Client: The target is a TIGR03618 family F420-dependent PPOX class oxidoreductase from an Actinomycetes bacterium: MNHLDAIDPELFNNPFATLTTLGAGGDPQMTAVWFRVEDGKILISATARRRKVKNLMADPRCSLFIFHPTTGDYCVELRGTAQVVDDADYAIADLISPRYNADFRGFDSPTDRRMGIIVTPERVIVTDVRAH

The starting binder is a 119-residue nanobody: QVQLAETGGGLVQPGGARTLSCAASESISIFERVGWYRQAPGKPRELVAEIYSDGEINYGDSLKGRFTISRDNAANTVNLQMNNLAPEDTALYYCNADNDSSFPPAKYWGQGTQVTVSS

How does it sit on the target?

Consultant: All structures and binding outcomes here are computed rather than measured. Numbering runs sequentially along each chain, not by an antibody scheme.

The nanobody faces a basic stretch of the target, from Arg49 to Lys54. Its Glu32 in CDR1 and Asp54 and Glu56 in CDR2 form salt bridges with target Arg51, while its Glu50 and Tyr52 meet target Arg49. In CDR3, Asp100 pairs with target Arg50 and Lys52, Phe103 and Pro104 rest on a hydrophobic patch around target Trp34, and Lys107 pairs with target Asp112. Each step is compared with the template, the best design so far.

Client: How would Glu50Arg change the interaction with the target?

Consultant: It is predicted to weaken it. Binder Glu50 forms a salt bridge with target Arg49, and with arginine there the nanobody has no reliable pose. The likely cause is that attraction becomes repulsion between two positive side chains.

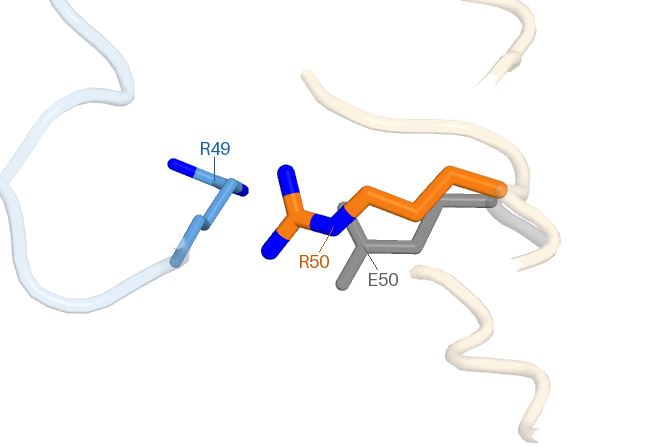
Glu50Arg is overlaid on the earlier pose beside target Arg49, with the old side chain gray, the new one orange and the target blue. Throughout, dashed lines are the polar contacts of just the one model drawn; some don't hold up in repeat predictions, and the text doesn't count them.

Client: Any binding benefit from Glu50Tyr?

Consultant: None; it's a predicted liability. Tyrosine can hydrogen bond but cannot replace the salt bridge to target Arg49, and the variant cannot be placed with confidence. This suggests that losing the acid is costly even without added repulsion.

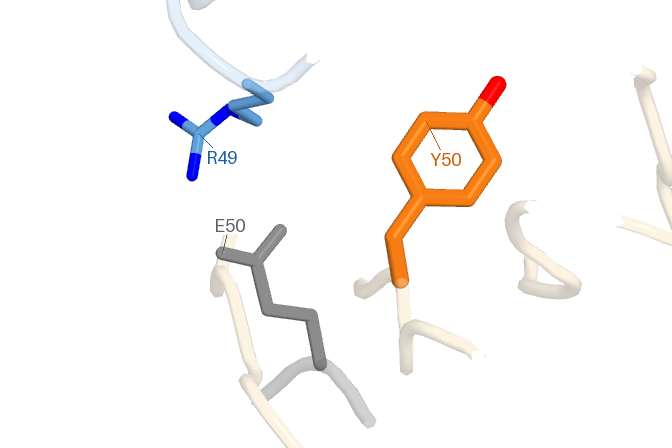
Glu50Tyr is shown beside target Arg49.

Client: Is Asn58Met with Pro104Leu expected to increase affinity for the target?

Consultant: No; essentially no change is expected, so neither is kept. In CDR2, Asn58 only grazes target Lys54, and methionine finds no lasting partner. In CDR3, leucine lies against target Trp34 and Phe107 as proline does, so one nonpolar side chain appears to stand in for another. Binder Arg33 loses its packing on target Arg49, and binder Tyr52 its hydrogen bond to target Lys54, with no evident net cost.

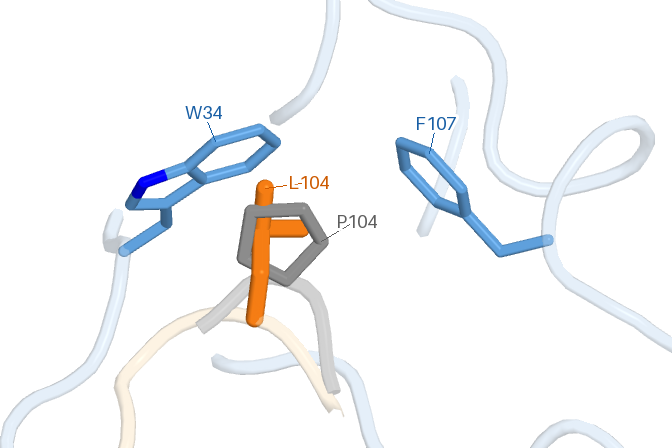
Pro104Leu is shown with target Trp34 and Phe107.

Client: Does Asp100Glu with Phe103Pro weaken or strengthen the association?

Consultant: It weakens it in the prediction. Binder Asp100 bridges to target Arg50 and Lys52 and hydrogen bonds to Gln29, while binder Phe103 covers target Phe16, Ala32 and Trp34. The variant has no convincing bound arrangement. Glutamate keeps the charge but reaches farther, and proline restricts the backbone, but this step cannot separate their effects.

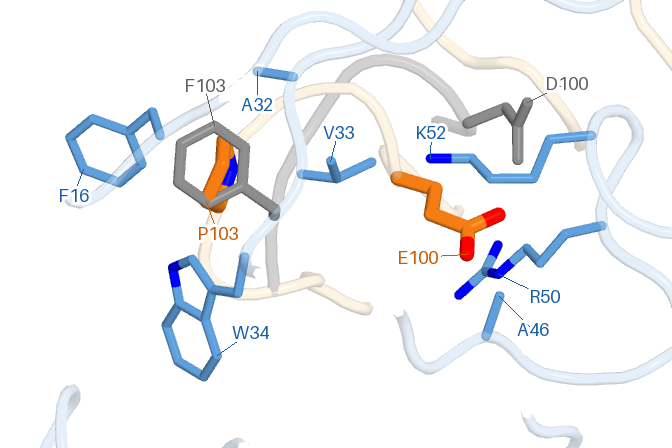
Asp100Glu and Phe103Pro are shown with target Phe16, Ala32, Trp34, Arg50 and Lys52.

Client: How would Asp100Ser change the interaction?

Consultant: It likely wouldn't change the predicted binding, and the template stays. Serine gives up aspartate's salt bridges and hydrogen bonds, merely brushing target Thr31 and Arg50. Meanwhile binder Glu32 moves its salt bridge from target Arg51 to Arg50, and hydrogen bonds to target Gln29 and the Arg51 backbone. It seems to take over much of aspartate's job, so a well-connected residue can still be replaceable.

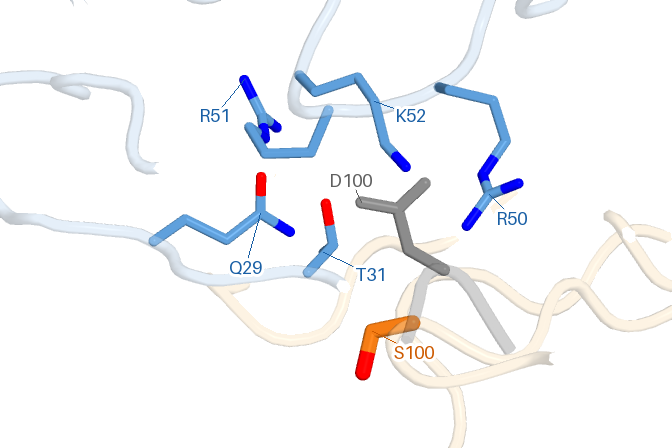
Asp100Ser is shown with target Gln29, Thr31, Arg50, Arg51 and Lys52.

Client: Any benefit from Asp54Glu together with Glu56Tyr?

Consultant: None; the pair is computed to hurt binding. Both original CDR2 acids pair with target Arg51, and Glu56 also with target Lys54. With one lengthened and the other replaced by a neutral ring, no dependable pose emerges. Poorer charge pairing is plausible, though neither mutation can be blamed alone.

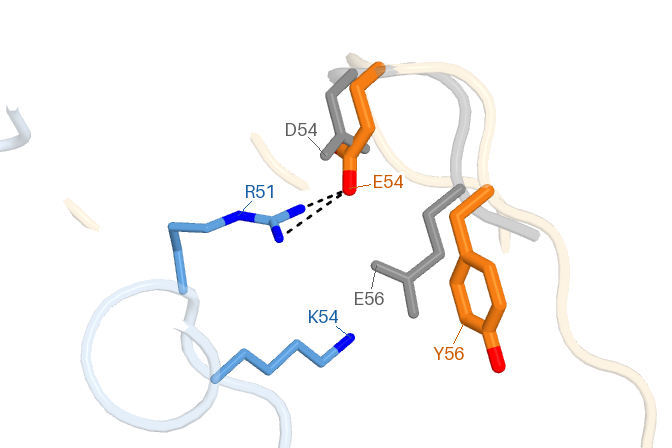
Asp54Glu and Glu56Tyr are shown with target Arg51 and Lys54.

Client: Is Glu32Arg with Tyr52Val expected to raise affinity?

Consultant: No; a decrease is expected. Binder Glu32 pairs with target Arg51, and binder Tyr52 lies along target Arg49 and Lys54, hydrogen bonding to both. The variant's placement is uncertain. Arginine brings positive charge to a positive surface, and valine lacks tyrosine's reach and hydroxyl, so either could be responsible.

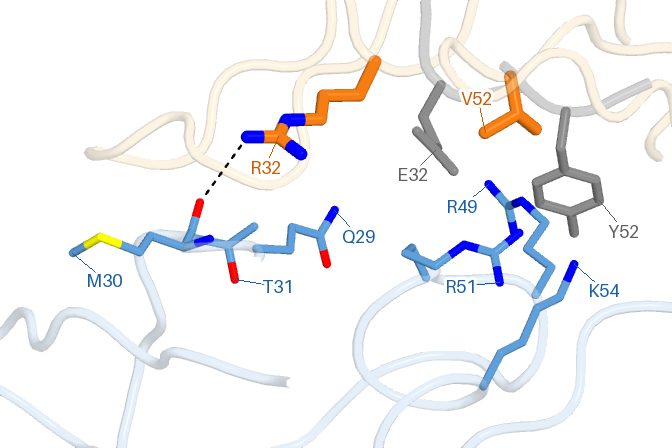
Glu32Arg and Tyr52Val are shown with target Gln29, Arg49, Arg51 and Lys54.

Client: Does Pro104Glu weaken or strengthen the association?

Consultant: It does neither, as modelled, and isn't kept. Proline rests on target Trp34 and Phe107. Glutamate rests on target Phe104 and Phe107 and gains a salt bridge to Arg114, but also approaches the target's acidic Asp108. Nearby, binder Ser101 and Ser102 gain hydrogen bonds while Asp100 loses those made by its backbone. The gains and costs may cancel.

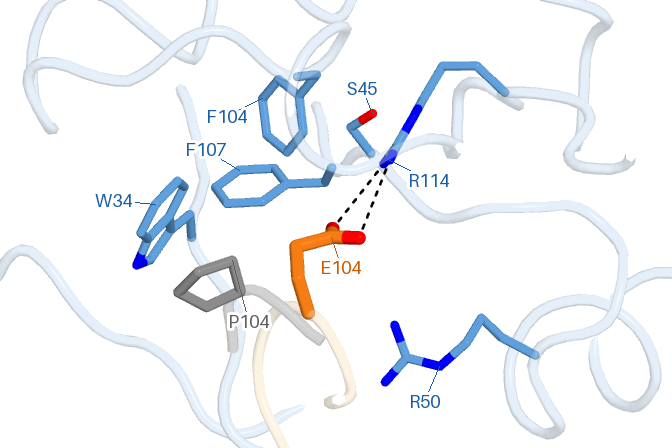
Pro104Glu is shown with target Trp34, Phe104, Phe107 and Arg114.

Client: How would Glu32Gln change the interaction?

Consultant: It would weaken it, by the prediction. Glutamine has nearly the same shape but cannot form the salt bridge with target Arg51, and no trustworthy pose remains. Such a close substitution points to the negative charge as what matters at this CDR1 position.

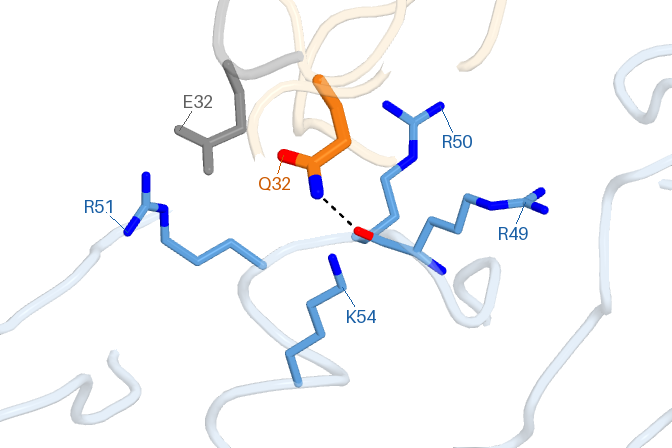
Glu32Gln is shown with target Arg49, Arg50, Arg51 and Lys54.

Client: Any binding benefit from Glu50Lys?

Consultant: None; it is predicted to do harm. Lysine replaces the acidic partner of target Arg49 with a positive charge, and the nanobody finds no clear way to dock. With arginine, tyrosine and lysine all faring worse, the missing acid is the simplest shared explanation.

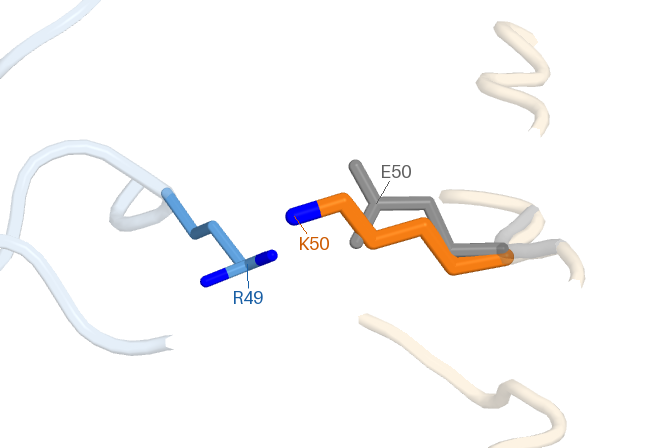
Glu50Lys is overlaid on the earlier pose beside target Arg49.

Client: Is Asp100Val expected to increase affinity?

Consultant: No; it is expected to lower it. Valine cannot make aspartate's bridges to target Arg50 and Lys52, and the pose becomes unreliable. Since serine is tolerated, lost charge alone doesn't explain this. Valine's branched, nonpolar bulk may fit poorly in this polar spot.

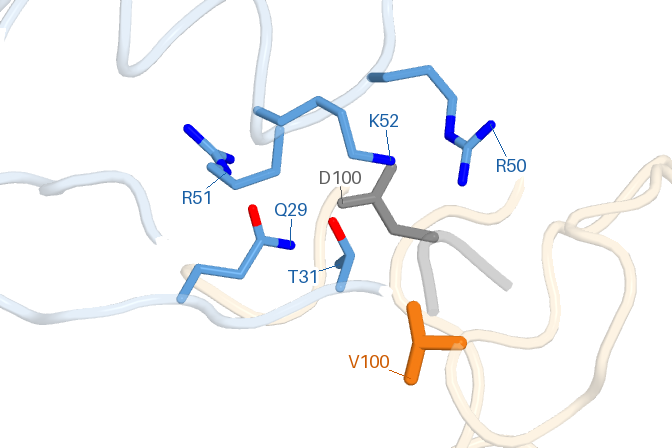
Asp100Val is overlaid on the earlier pose with target Gln29, Thr31, Arg50, Arg51 and Lys52.

Client: Does Asp100Ala with Phe103Pro weaken or strengthen the association?

Consultant: It strengthens the predicted association, and this variant becomes the template. Alanine sheds aspartate's polar network and only skims target Thr31 and Arg50. As with serine, binder Glu32 switches to target Gln29, Arg50 and the Arg51 backbone. Binder Pro103 keeps phenylalanine's contacts with target Phe16, Ala32 and Trp34 and adds Val33.

Neither mutation is tested alone, so the credit is shared. However, the same proline fares worse alongside Glu100, which suggests that it needs a small residue at binder position 100.

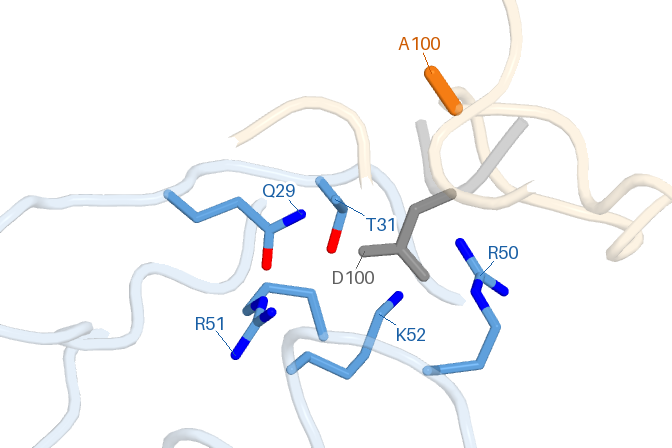
Asp100Ala is shown with target Gln29, Thr31, Arg50, Arg51 and Lys52.

Client: How would Pro105Asp change this template's interaction?

Consultant: It is computed to weaken it, so the template stays. In CDR3, Pro105 hardly meets target Arg50. Aspartate lies against target Ala46 and Arg50, hydrogen bonds to the Thr47 backbone, and forms salt bridges with Arg50 and Arg114. These contacts look favorable and don't explain the loss.

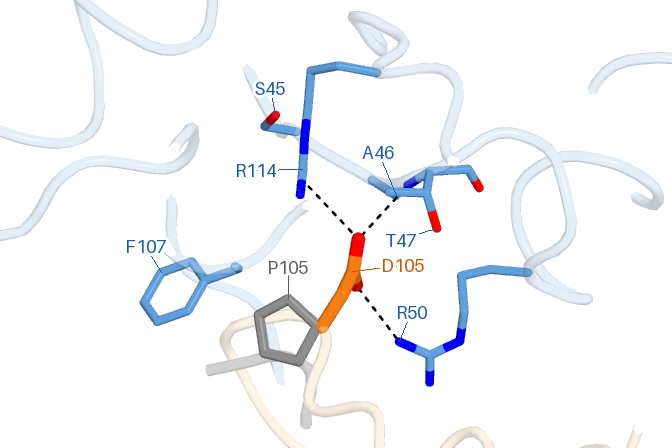
Pro105Asp is shown with target Ala46, Thr47, Arg50 and Arg114.

Client: Any benefit from Ser101Asn with Lys107Gln?

Consultant: Yes, a predicted benefit, and both are carried forward. Binder Ser101 has no steady partner, whereas asparagine settles against target Thr31. Binder Lys107 bridges to target Asp108 and Asp112 but sits near the positive Arg114. Glutamine keeps the hydrogen bond to the target's Phe107 backbone and trades the bridges for hydrogen bonds to target Arg49 and Asp112.

Elsewhere, binder Asn96 and Asp98 engage target Arg49, and the binder's Asn99 backbone bonds to target Arg50, though binder Glu32 loses its bridge there. A neutral amide may suit the mixed charges around binder position 107, but either mutation could drive the gain.

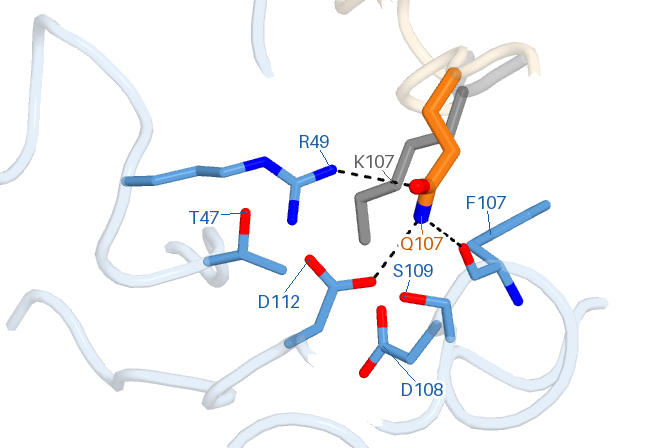
Lys107Gln is shown with target Arg49, Phe107, Asp108 and Asp112.

Client: On this template, is Pro105Asp expected to increase affinity?

Consultant: Yes, an increase is expected, and it joins the template. Here binder Pro105 rests on target Phe104 and Phe107, while aspartate lies against target Arg50 and bridges to it and Lys52. Binder Glu32 regains its bridge to target Arg50, and binder Asn101 bonds to the target's Ala32 backbone, although binder Tyr37 loses a hydrogen bond to target Arg49.

The same mutation hurts before Ser101Asn and Lys107Gln, so its value depends on context. That pair perhaps positions the loop so that the acid can reach target Lys52.

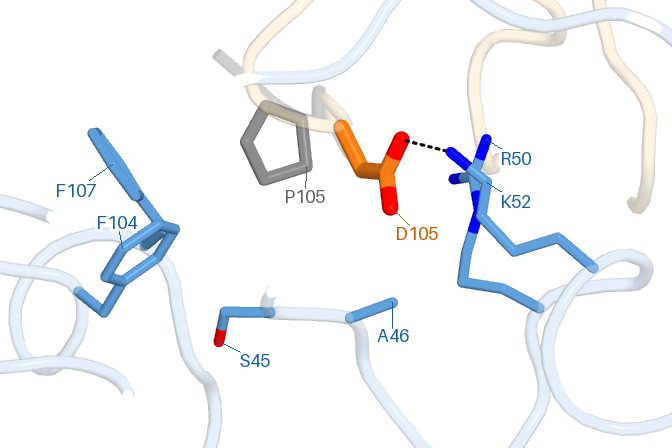
Pro105Asp is shown with target Arg50, Lys52, Phe104 and Phe107.

Client: Does Asn99Leu weaken or strengthen the association?

Consultant: It strengthens it, as modelled, and is kept. Both residues hydrogen bond to target Arg50 through their backbone, so the direct contact doesn't explain the gain. Binder Asn101, however, gains a hydrogen bond to the target's Met30 backbone and packing against Thr31. Leucine may help indirectly by shaping CDR3.

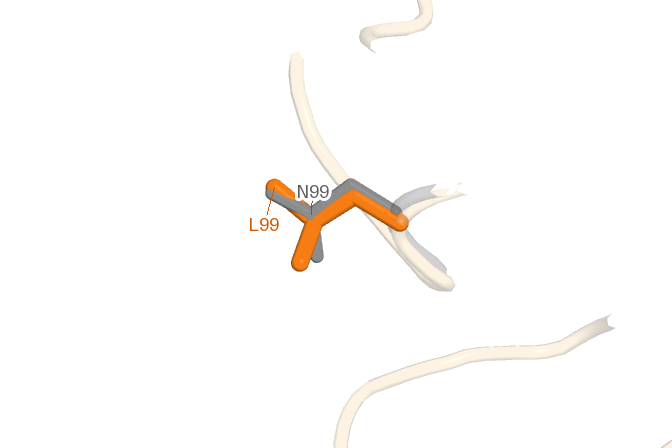
Asn99Leu is shown with no target residue close enough to draw.

Client: How would Asp98Asn with Asn101Arg change the interaction?

Consultant: It is predicted to weaken it greatly, and neither is kept. Binder Asn98 still touches target Arg50 but lacks aspartate's salt bridge to Arg49. Binder Arg101 makes a backbone hydrogen bond to target Arg50 but abandons asparagine's hold on target Met30, Thr31 and Ala32. Binder Asp105 also loses its bridge to target Lys52, and new contacts elsewhere evidently don't compensate. Removing an acid and adding a base probably suits this positive surface badly, though each mutation's share is unknown.

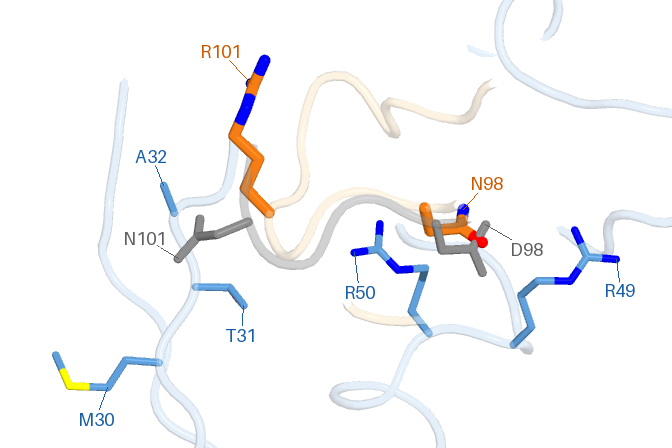
Asp98Asn and Asn101Arg are shown with target Met30, Thr31, Ala32, Arg49 and Arg50.

Client: Which design is best overall?

Consultant: The one carrying Asn99Leu, Asp100Ala, Ser101Asn, Phe103Pro, Pro105Asp and Lys107Gln, all in CDR3. Its predicted binding is far better than the starting design's, and its interface is modelled with confidence.

Its sequence is: QVQLAETGGGLVQPGGARTLSCAASESISIFERVGWYRQAPGKPRELVAEIYSDGEINYGDSLKGRFTISRDNAANTVNLQMNNLAPEDTALYYCNADLANSPPDAQYWGQGTQVTVSS

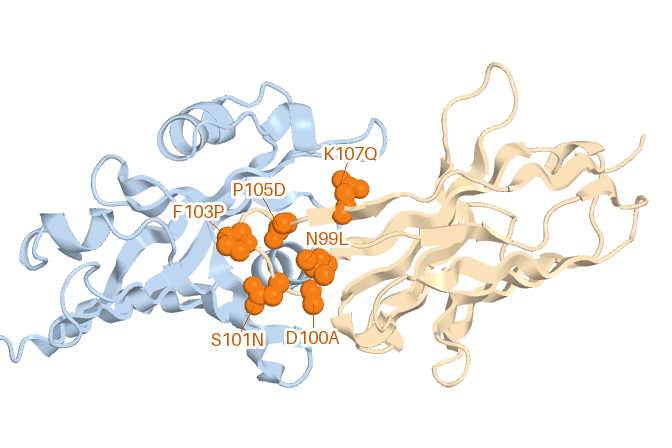
The final complex shows the target in pale blue and the binder in pale orange, with side chains that differ from the start as orange spheres.

Client: What does this target want from a binder?

Consultant: The predictions favor acids facing its basic stretch: binder Asp98 at target Arg49, Glu32 at target Arg50, Asp105 at target Arg50 and Lys52, and Asp54 and Glu56 at target Arg51. Asp105 helps only once Asn101 and Gln107 are present. They also favor keeping binder Glu50, although its starting salt bridge is absent from the final interface.

Around those charges, they favor neutral hydrogen bonders: binder Tyr52 at target Arg49 and Lys54, Asn101 along the target strand from Met30 to Ala32, and Gln107 between target Arg49 and Asp112. The binder's nonpolar Pro103 and Pro104 cover the target patch of Phe16, Val33, Trp34 and Phe107, with leucine at binder position 99 and a small residue at 100.

They disfavor neutralizing or reversing the charge at binder positions 32 and 50, placing valine at 100 or glutamate there alongside Pro103, and removing the acid at 98 while putting arginine at 101.